# Reshaping a nanobody against a DUF5348 protein

The target is a DUF5348 domain-containing protein from Bacillaceae, possibly a single domain of it. The binder is a nanobody, numbered sequentially along its chain rather than by an antibody scheme.

Target: MKNSEGNFDDMPVGEIISYEHFLYLLDTGREIEFYFNNKEYFIGHHKEGRVLWQKQIQLSDYYNGDNRILLDTFKIESVTLRELINKEHLKISTVF

Starting nanobody: EVQLVESGGGLVQTGDSLRLSCAASGSTLSLYLTAWFRQAPGKQRELVARVDPAGGTEYADFAKVRFTISRDTAKQTVYLQMSSLRPEDTAVYYCAVRRYYNAYWGQGTQVTVSS

Modelled complex:
Amino acid sequence: MKNSEGNFDDMPVGEIISYEHFLYLLDTGREIEFYFNNKEYFIGHHKEGRVLWQKQIQLSDYYNGDNRILLDTFKIESVTLRELINKEHLKISTVF
Amino acid sequence: EVQLVESGGGLVQTGDSLRLSCAASGSTLSLYLTAWFRQAPGKQRELVARVDPAGGTEYADFAKVRFTISRDTAKQTVYLQMSSLRPEDTAVYYCAVRRYYNAYWGQGTQVTVSS
């Protein structure tokens, strides 16, 4: 949801957010923790690129490209992040 | 493993300044994204400011003008300089560091701003 100035909220903690909002967070360099089915996941932004973690378990390869493609490529339980976001299955936990 | 200890909190009046400190041990701060978060009673913990390993900084909207994050890697310490404090800044302030999947948190330091 955009704030009163027409910008996306940088801290949508505890919220289910839109695809465009999620993309905004990624495009501005943020690292995102979120919940899916009561498990916590983390999209890091490291020197090697972006990567998806579940705790210490690496779920994706490192990726250094367009975040729209990232959201079409990174998966949890064989479902892309884009699809999980659009179905309102992800709830933001912490944004770094 | 990294251990973090916050200090510098206290009771102050509206308009005052405070500098919070976060002493790190167990690893080199320059390898980590370093951040300050805060949590007011009944609210979720929210980011105040962060500095990435390369030195780039980002601030929450409420902090952009009034707060400054910095670090002194020789002292292994992260600071949050807060100015023009308001009652709504009352919270427990937490230091956090993150590298890859690992995140470490301090115990927090209370900041109370009276009118």

The site spans strands and loops around the target's C-terminal F96. The nanobody meets it with framework residues, including F37 and W105, and with its binding loops, the CDRs. All structures and effects described here are computed, not measured. Each round makes replacements in the incumbent, the best design so far, and is compared with it.

## Round 1: R98Y

R98Y is a large predicted loss for binding. In CDR3, R98 forms a salt bridge with target E33 and rests against target F42 and F96. Tyrosine could pack there but cannot supply the charge, which may be why no reliable pose emerges.

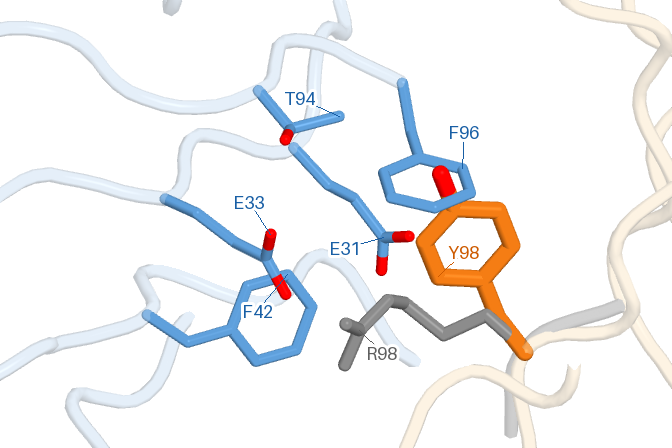
R98Y overlaid on the earlier pose near target E33, F42 and F96, with the old side chain gray, the new one orange and target residues blue. Here and below, any dashes link polar atoms that lie close in one sampled model; the text follows the consensus of the predictions, so the two can differ.

## Round 2: Y100T

The Y100T variant's modelled grip is much looser than before. Y100, also in CDR3, lies against target H46, E48 and W53 and hydrogen-bonds to E48. Threonine keeps a hydroxyl but is probably too short to reach, and the placement becomes uncertain.

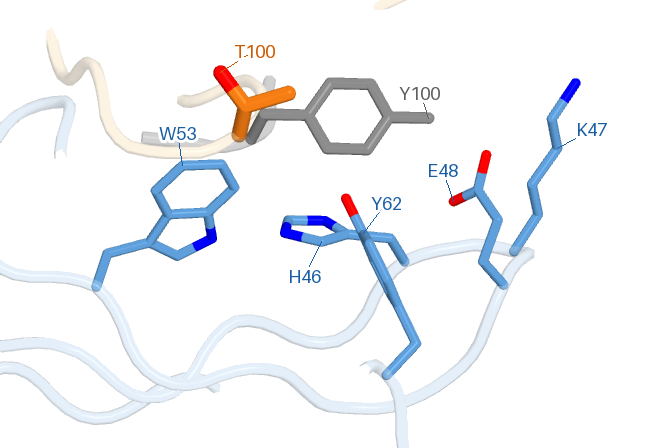
Y100T with target H46, E48 and W53.

## Round 3: L33Y

Applied to this binder, L33Y is predicted to be detrimental. In CDR1, L33 only grazes target E31 and F96. The variant finds no dependable pose, perhaps because a rigid ring crowds this margin.

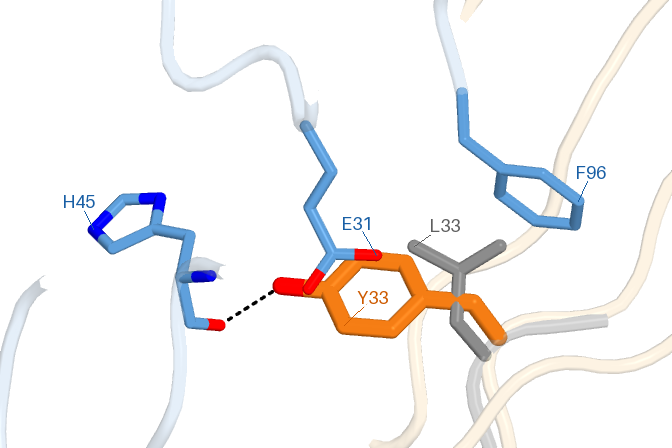
L33Y with target E31, H45 and F96.

## Round 4: Y100L

Against the target, Y100L makes for a worse predicted binder, with no clear pose. The drop is milder than with threonine, so leucine may retain some packing, though it cannot hydrogen-bond to target E48.

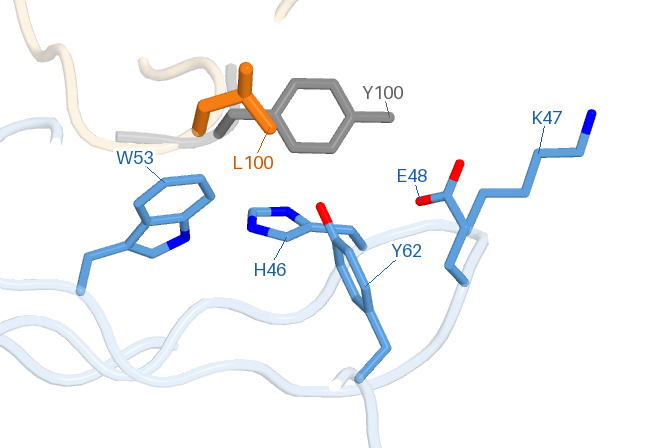
Y100L with target H46, E48 and W53.

## Round 5: L33E/Y100W

In the L33E/Y100W variant, the modelled interaction is greatly weakened and the pose unresolved. Glutamate brings negative charge near target E31, while tryptophan trades the tyrosine's hydroxyl for a larger ring. Either could be responsible.

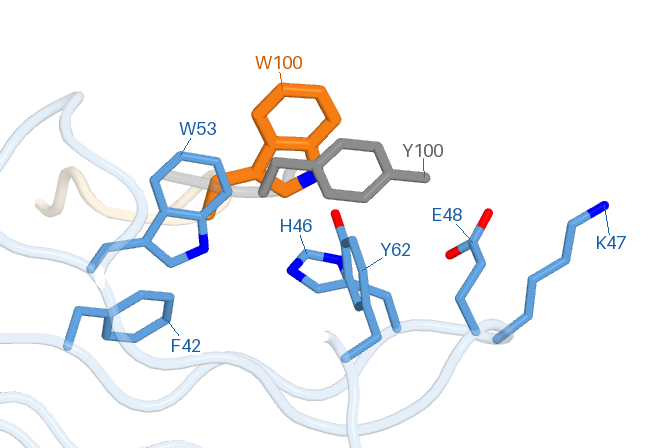
Y100W with target H46, E48 and W53.

## Round 6: L33V/R98P

L33V/R98P is a probable impairment, and a severe one. Valine shortens a marginal contact, while proline removes the charge facing target E33 and constrains the CDR3 backbone. The pair has no settled pose, and their effects cannot be separated.

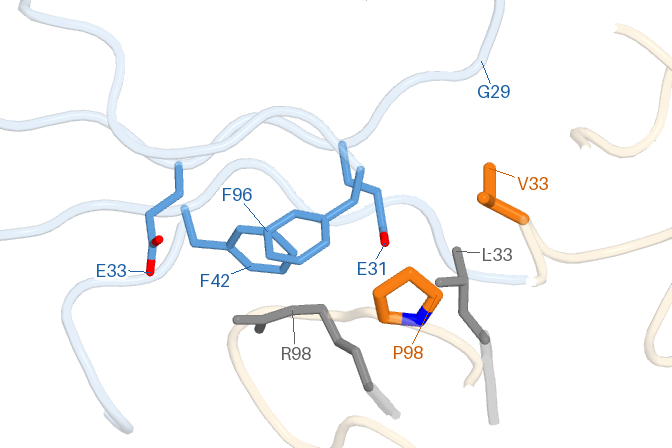
L33V/R98P with target E31, E33, F42 and F96.

## Round 7: Y101E

Y101E is a heavy predicted loss for binding, leaving the pose in doubt. In CDR3, Y101 sits against target W53, K55 and Q56. Although the lysine might seem a good partner for glutamate, a negative charge may be costly beside W53 on this generally acidic target.

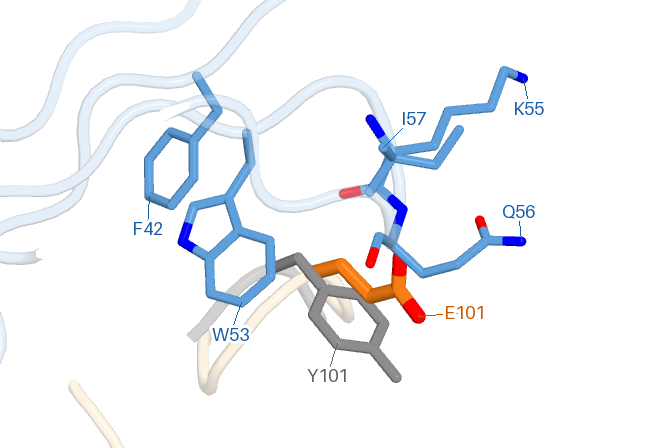
Y101E overlaid on the earlier pose near target W53, K55 and Q56.

## Round 8: R98Q/Y100L

The R98Q/Y100L variant's predicted grip is far looser, with no trustworthy pose. Y100L alone does less harm, suggesting that R98Q adds to the damage. Glutamine is polar but cannot form a salt bridge with target E33.

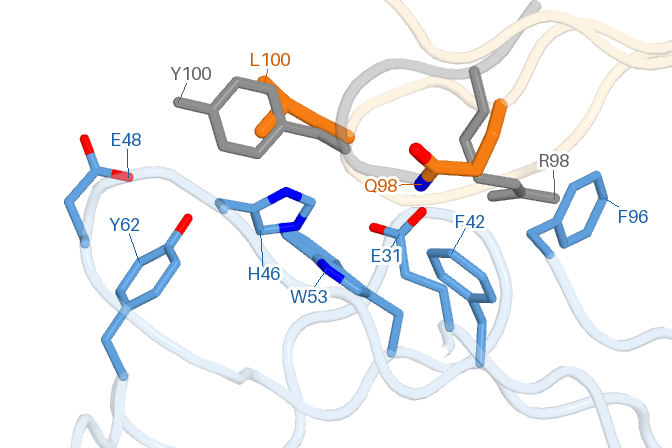
R98Q/Y100L with target F42, H46, E48, W53 and F96.

## Round 9: A96G

A96G is predicted to be detrimental to binding. The binder's A96, at the base of CDR3, only brushes the target's F96. So slight a contact hardly explains the loss of a clear pose, though glycine may loosen the loop's base.

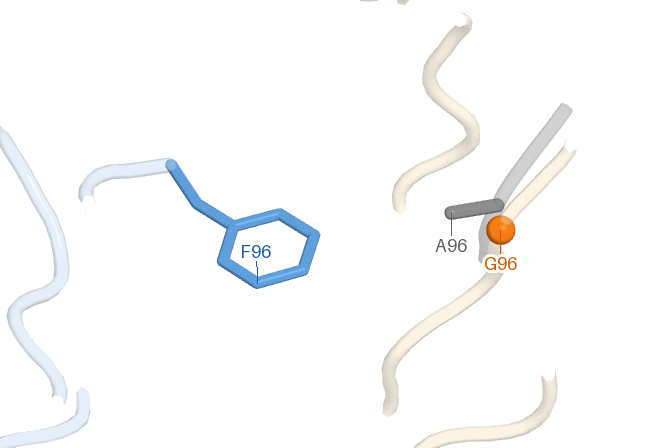
Binder A96G beside target F96.

## Round 10: R50E/Y100K

R50E/Y100K makes for a much worse predicted binder, with no firm placement. In CDR2, R50 packs against target F96 and hydrogen-bonds to its backbone, despite the like charge of target R30 nearby. Glutamate cannot donate that bond, and lysine gives up the ring at binder position 100. Either change might outweigh any attraction to target R30 or E48.

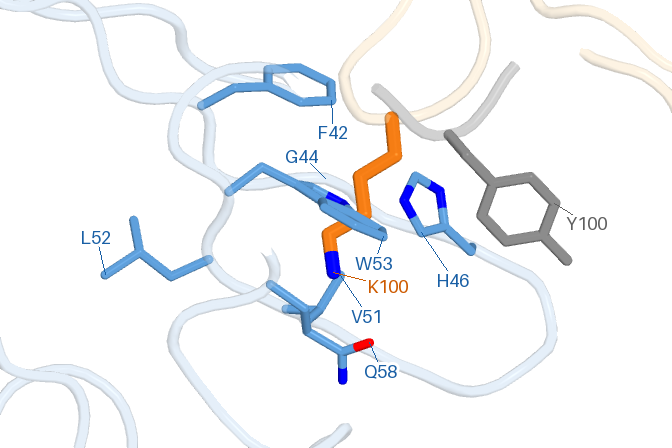
Y100K overlaid on the earlier pose near target F42, H46 and W53.

## Round 11: R50W

With R50W, the modelled interaction is sharply weakened and its geometry uncertain. Tryptophan removes the like-charge pairing with target R30, but probably cannot reproduce arginine's reach to the backbone of target F96.

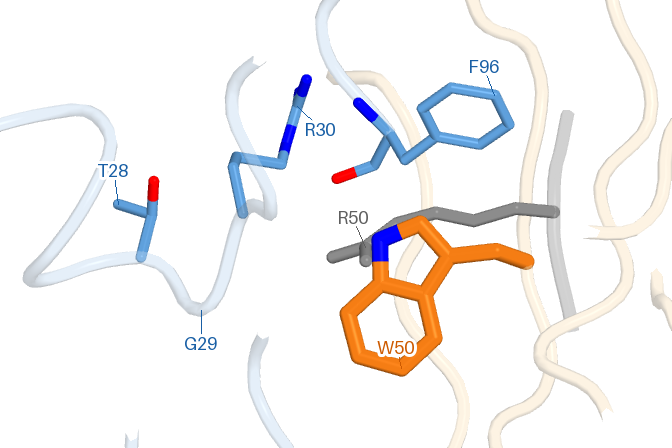
R50W with target G29, R30 and F96.

## Round 12: A54D/G56S

A54D/G56S is a probable improvement and becomes the incumbent. Neither CDR2 position makes steady contact with the target before or after, so contacts do not explain the gain. An effect on loop shape is possible, but neither replacement can be credited alone.

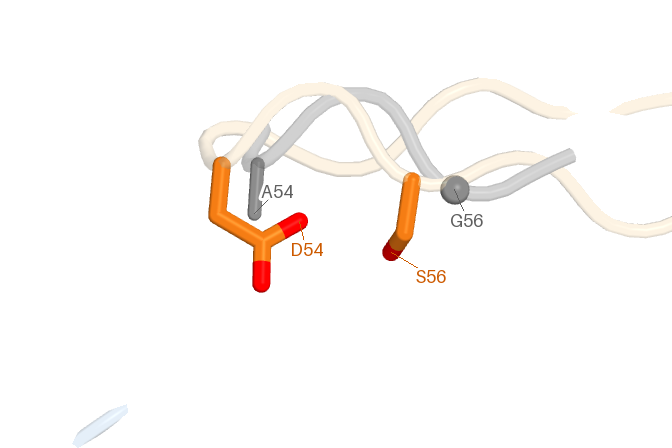
A54D/G56S, with no target residue close enough to draw.

## Round 13: R50L/A96S

R50L/A96S is a major predicted loss for binding, with no convincing pose. In the incumbent, R50 hydrogen-bonds to the backbones of both target G29 and F96, which leucine cannot do. Serine adds a hydroxyl beside target F96 and may share the blame.

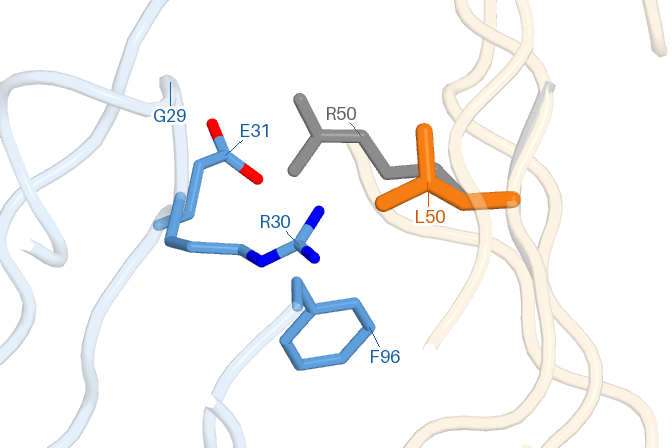
R50L overlaid on the earlier pose near target G29, R30 and F96.

## Round 14: R98E

The R98E variant's computed grip is much looser, and its placement unclear. Charge reversal probably turns the salt bridge with target E33 into repulsion. Together with R98Y, this argues for a positive charge here.

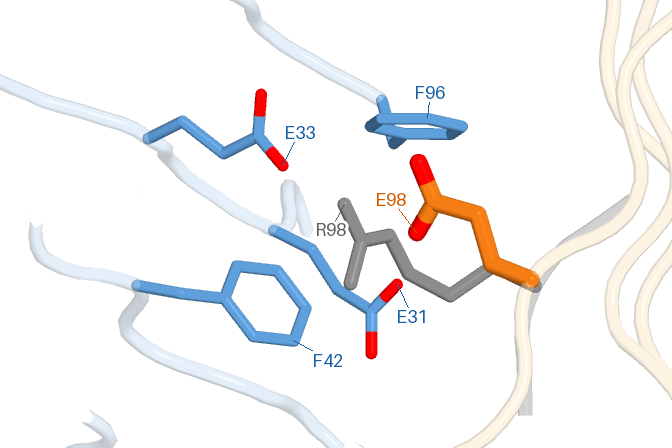
R98E overlaid on the earlier pose near target E31, E33, F42 and F96.

## Round 15: Y100H

Applied to the incumbent, Y100H is predicted to be strongly detrimental, and no stable pose is found. Histidine is aromatic and can hydrogen-bond, but is shorter than tyrosine. The site seems to need tyrosine's particular shape and its reach to target E48.

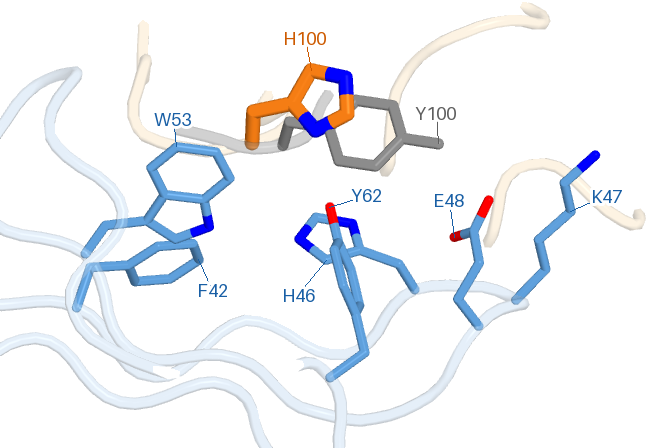
Y100H with target H46, E48 and W53.

## Round 16: Y101N

Against the target, Y101N makes for a better predicted binder and is carried forward. Asparagine still packs against target W53 and now hydrogen-bonds to target Q56 and the backbone of K55. A compact, neutral amide seems to suit this polar edge better than a ring or a negative charge.

The wider interface shifts too. Binder F37 gains contact with target V95, and binder Q44 packs against target G14 and hydrogen-bonds to its backbone. Meanwhile binder L33, L47 and Y100 lose their packing with target F96, M11 and W53, respectively.

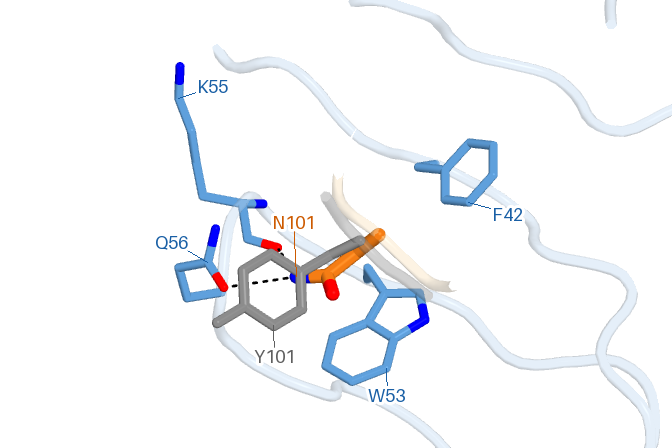
Y101N with target W53, K55 and Q56.

## Round 17: L33E

In the L33E variant, the predicted interaction is greatly weakened and the pose becomes doubtful. Binder L33 makes little contact, but glutamate there may repel target E31. This replacement alone could therefore account for round 5, leaving the effect of Y100W unknown.

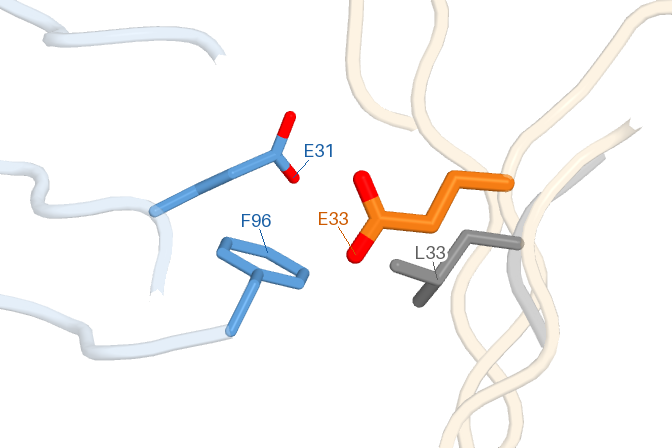
Binder L33E with target E31 and F96.

## Round 18: Y100H/N101L

Y100H/N101L is a probable impairment, a large one, with no credible pose. Leucine lacks the amide that bonds to target K55 and Q56. However, Y100H is already very damaging alone, so the cost of N101L remains uncertain.

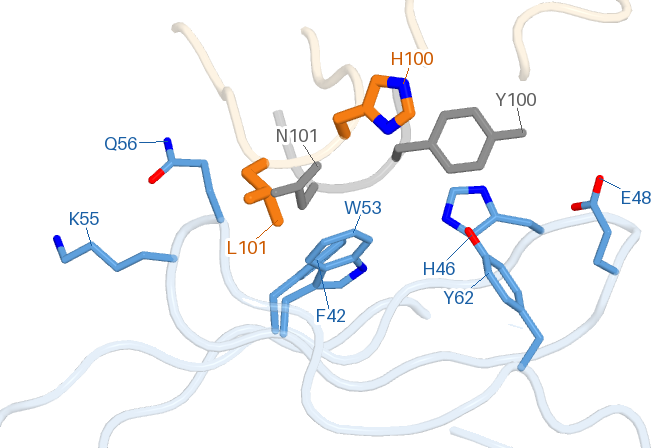
Y100H/N101L with target H46, E48, W53, K55 and Q56.

## Round 19: E58L

E58L is a predicted gain for binding and is kept. In CDR2, E58 has no steady target contact, whereas leucine packs against target R30, as binder L47 now does too. Arginine has a hydrocarbon stem as well as a charged tip, and covering that stem plausibly explains the benefit.

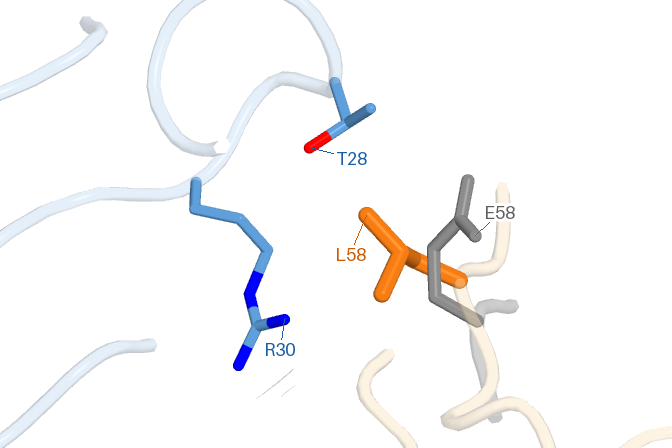
E58L with target T28 and R30.

## The final design

The best design carries A54D/G56S/E58L/Y101N. It has a confidently modelled interface and is predicted to bind far better than the starting nanobody.

Final nanobody: EVQLVESGGGLVQTGDSLRLSCAASGSTLSLYLTAWFRQAPGKQRELVARVDPDGSTLYADFAKVRFTISRDTAKQTVYLQMSSLRPEDTAVYYCAVRRYNNAYWGQGTQVTVSS

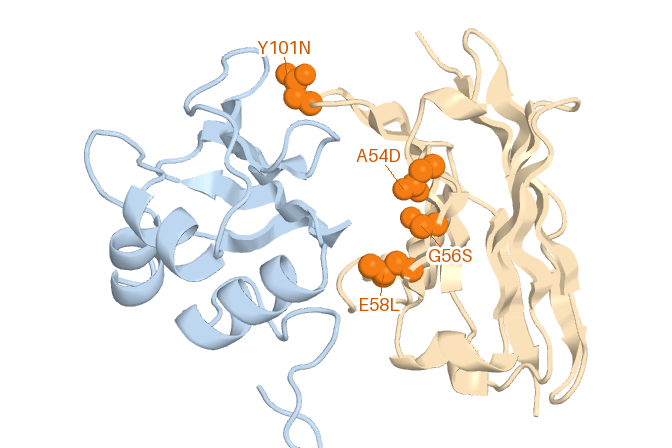
The final complex, with the target pale blue, the binder pale orange and the changed side chains as orange spheres.

## What this target wants

The predictions favor keeping three binder residues: R98 for its salt bridge to target E33 and packing on F42 and F96, R50 for hydrogen bonds to the target backbone at G29 and F96, and Y100 for a ring against target H46 and a bond to E48. Binder F37 and W105 provide aromatic cover for target T94 and F96, though neither is varied here.

Around this core, the models prefer a small neutral amide at binder position 101, facing target K55 and Q56, and a hydrophobic side chain at 58, against target R30. Binder D54 and S56 are favored as a pair, for reasons the contacts leave open.

The predictions disfavor glutamate at binder positions 33, 98 and 101, tyrosine at 33, glycine at 96, and trading away either arginine or Y100. Even the lightly contacting binder L33 and A96 appear best left alone, and a nearby opposite charge on the target is not reason enough to add a charged side chain.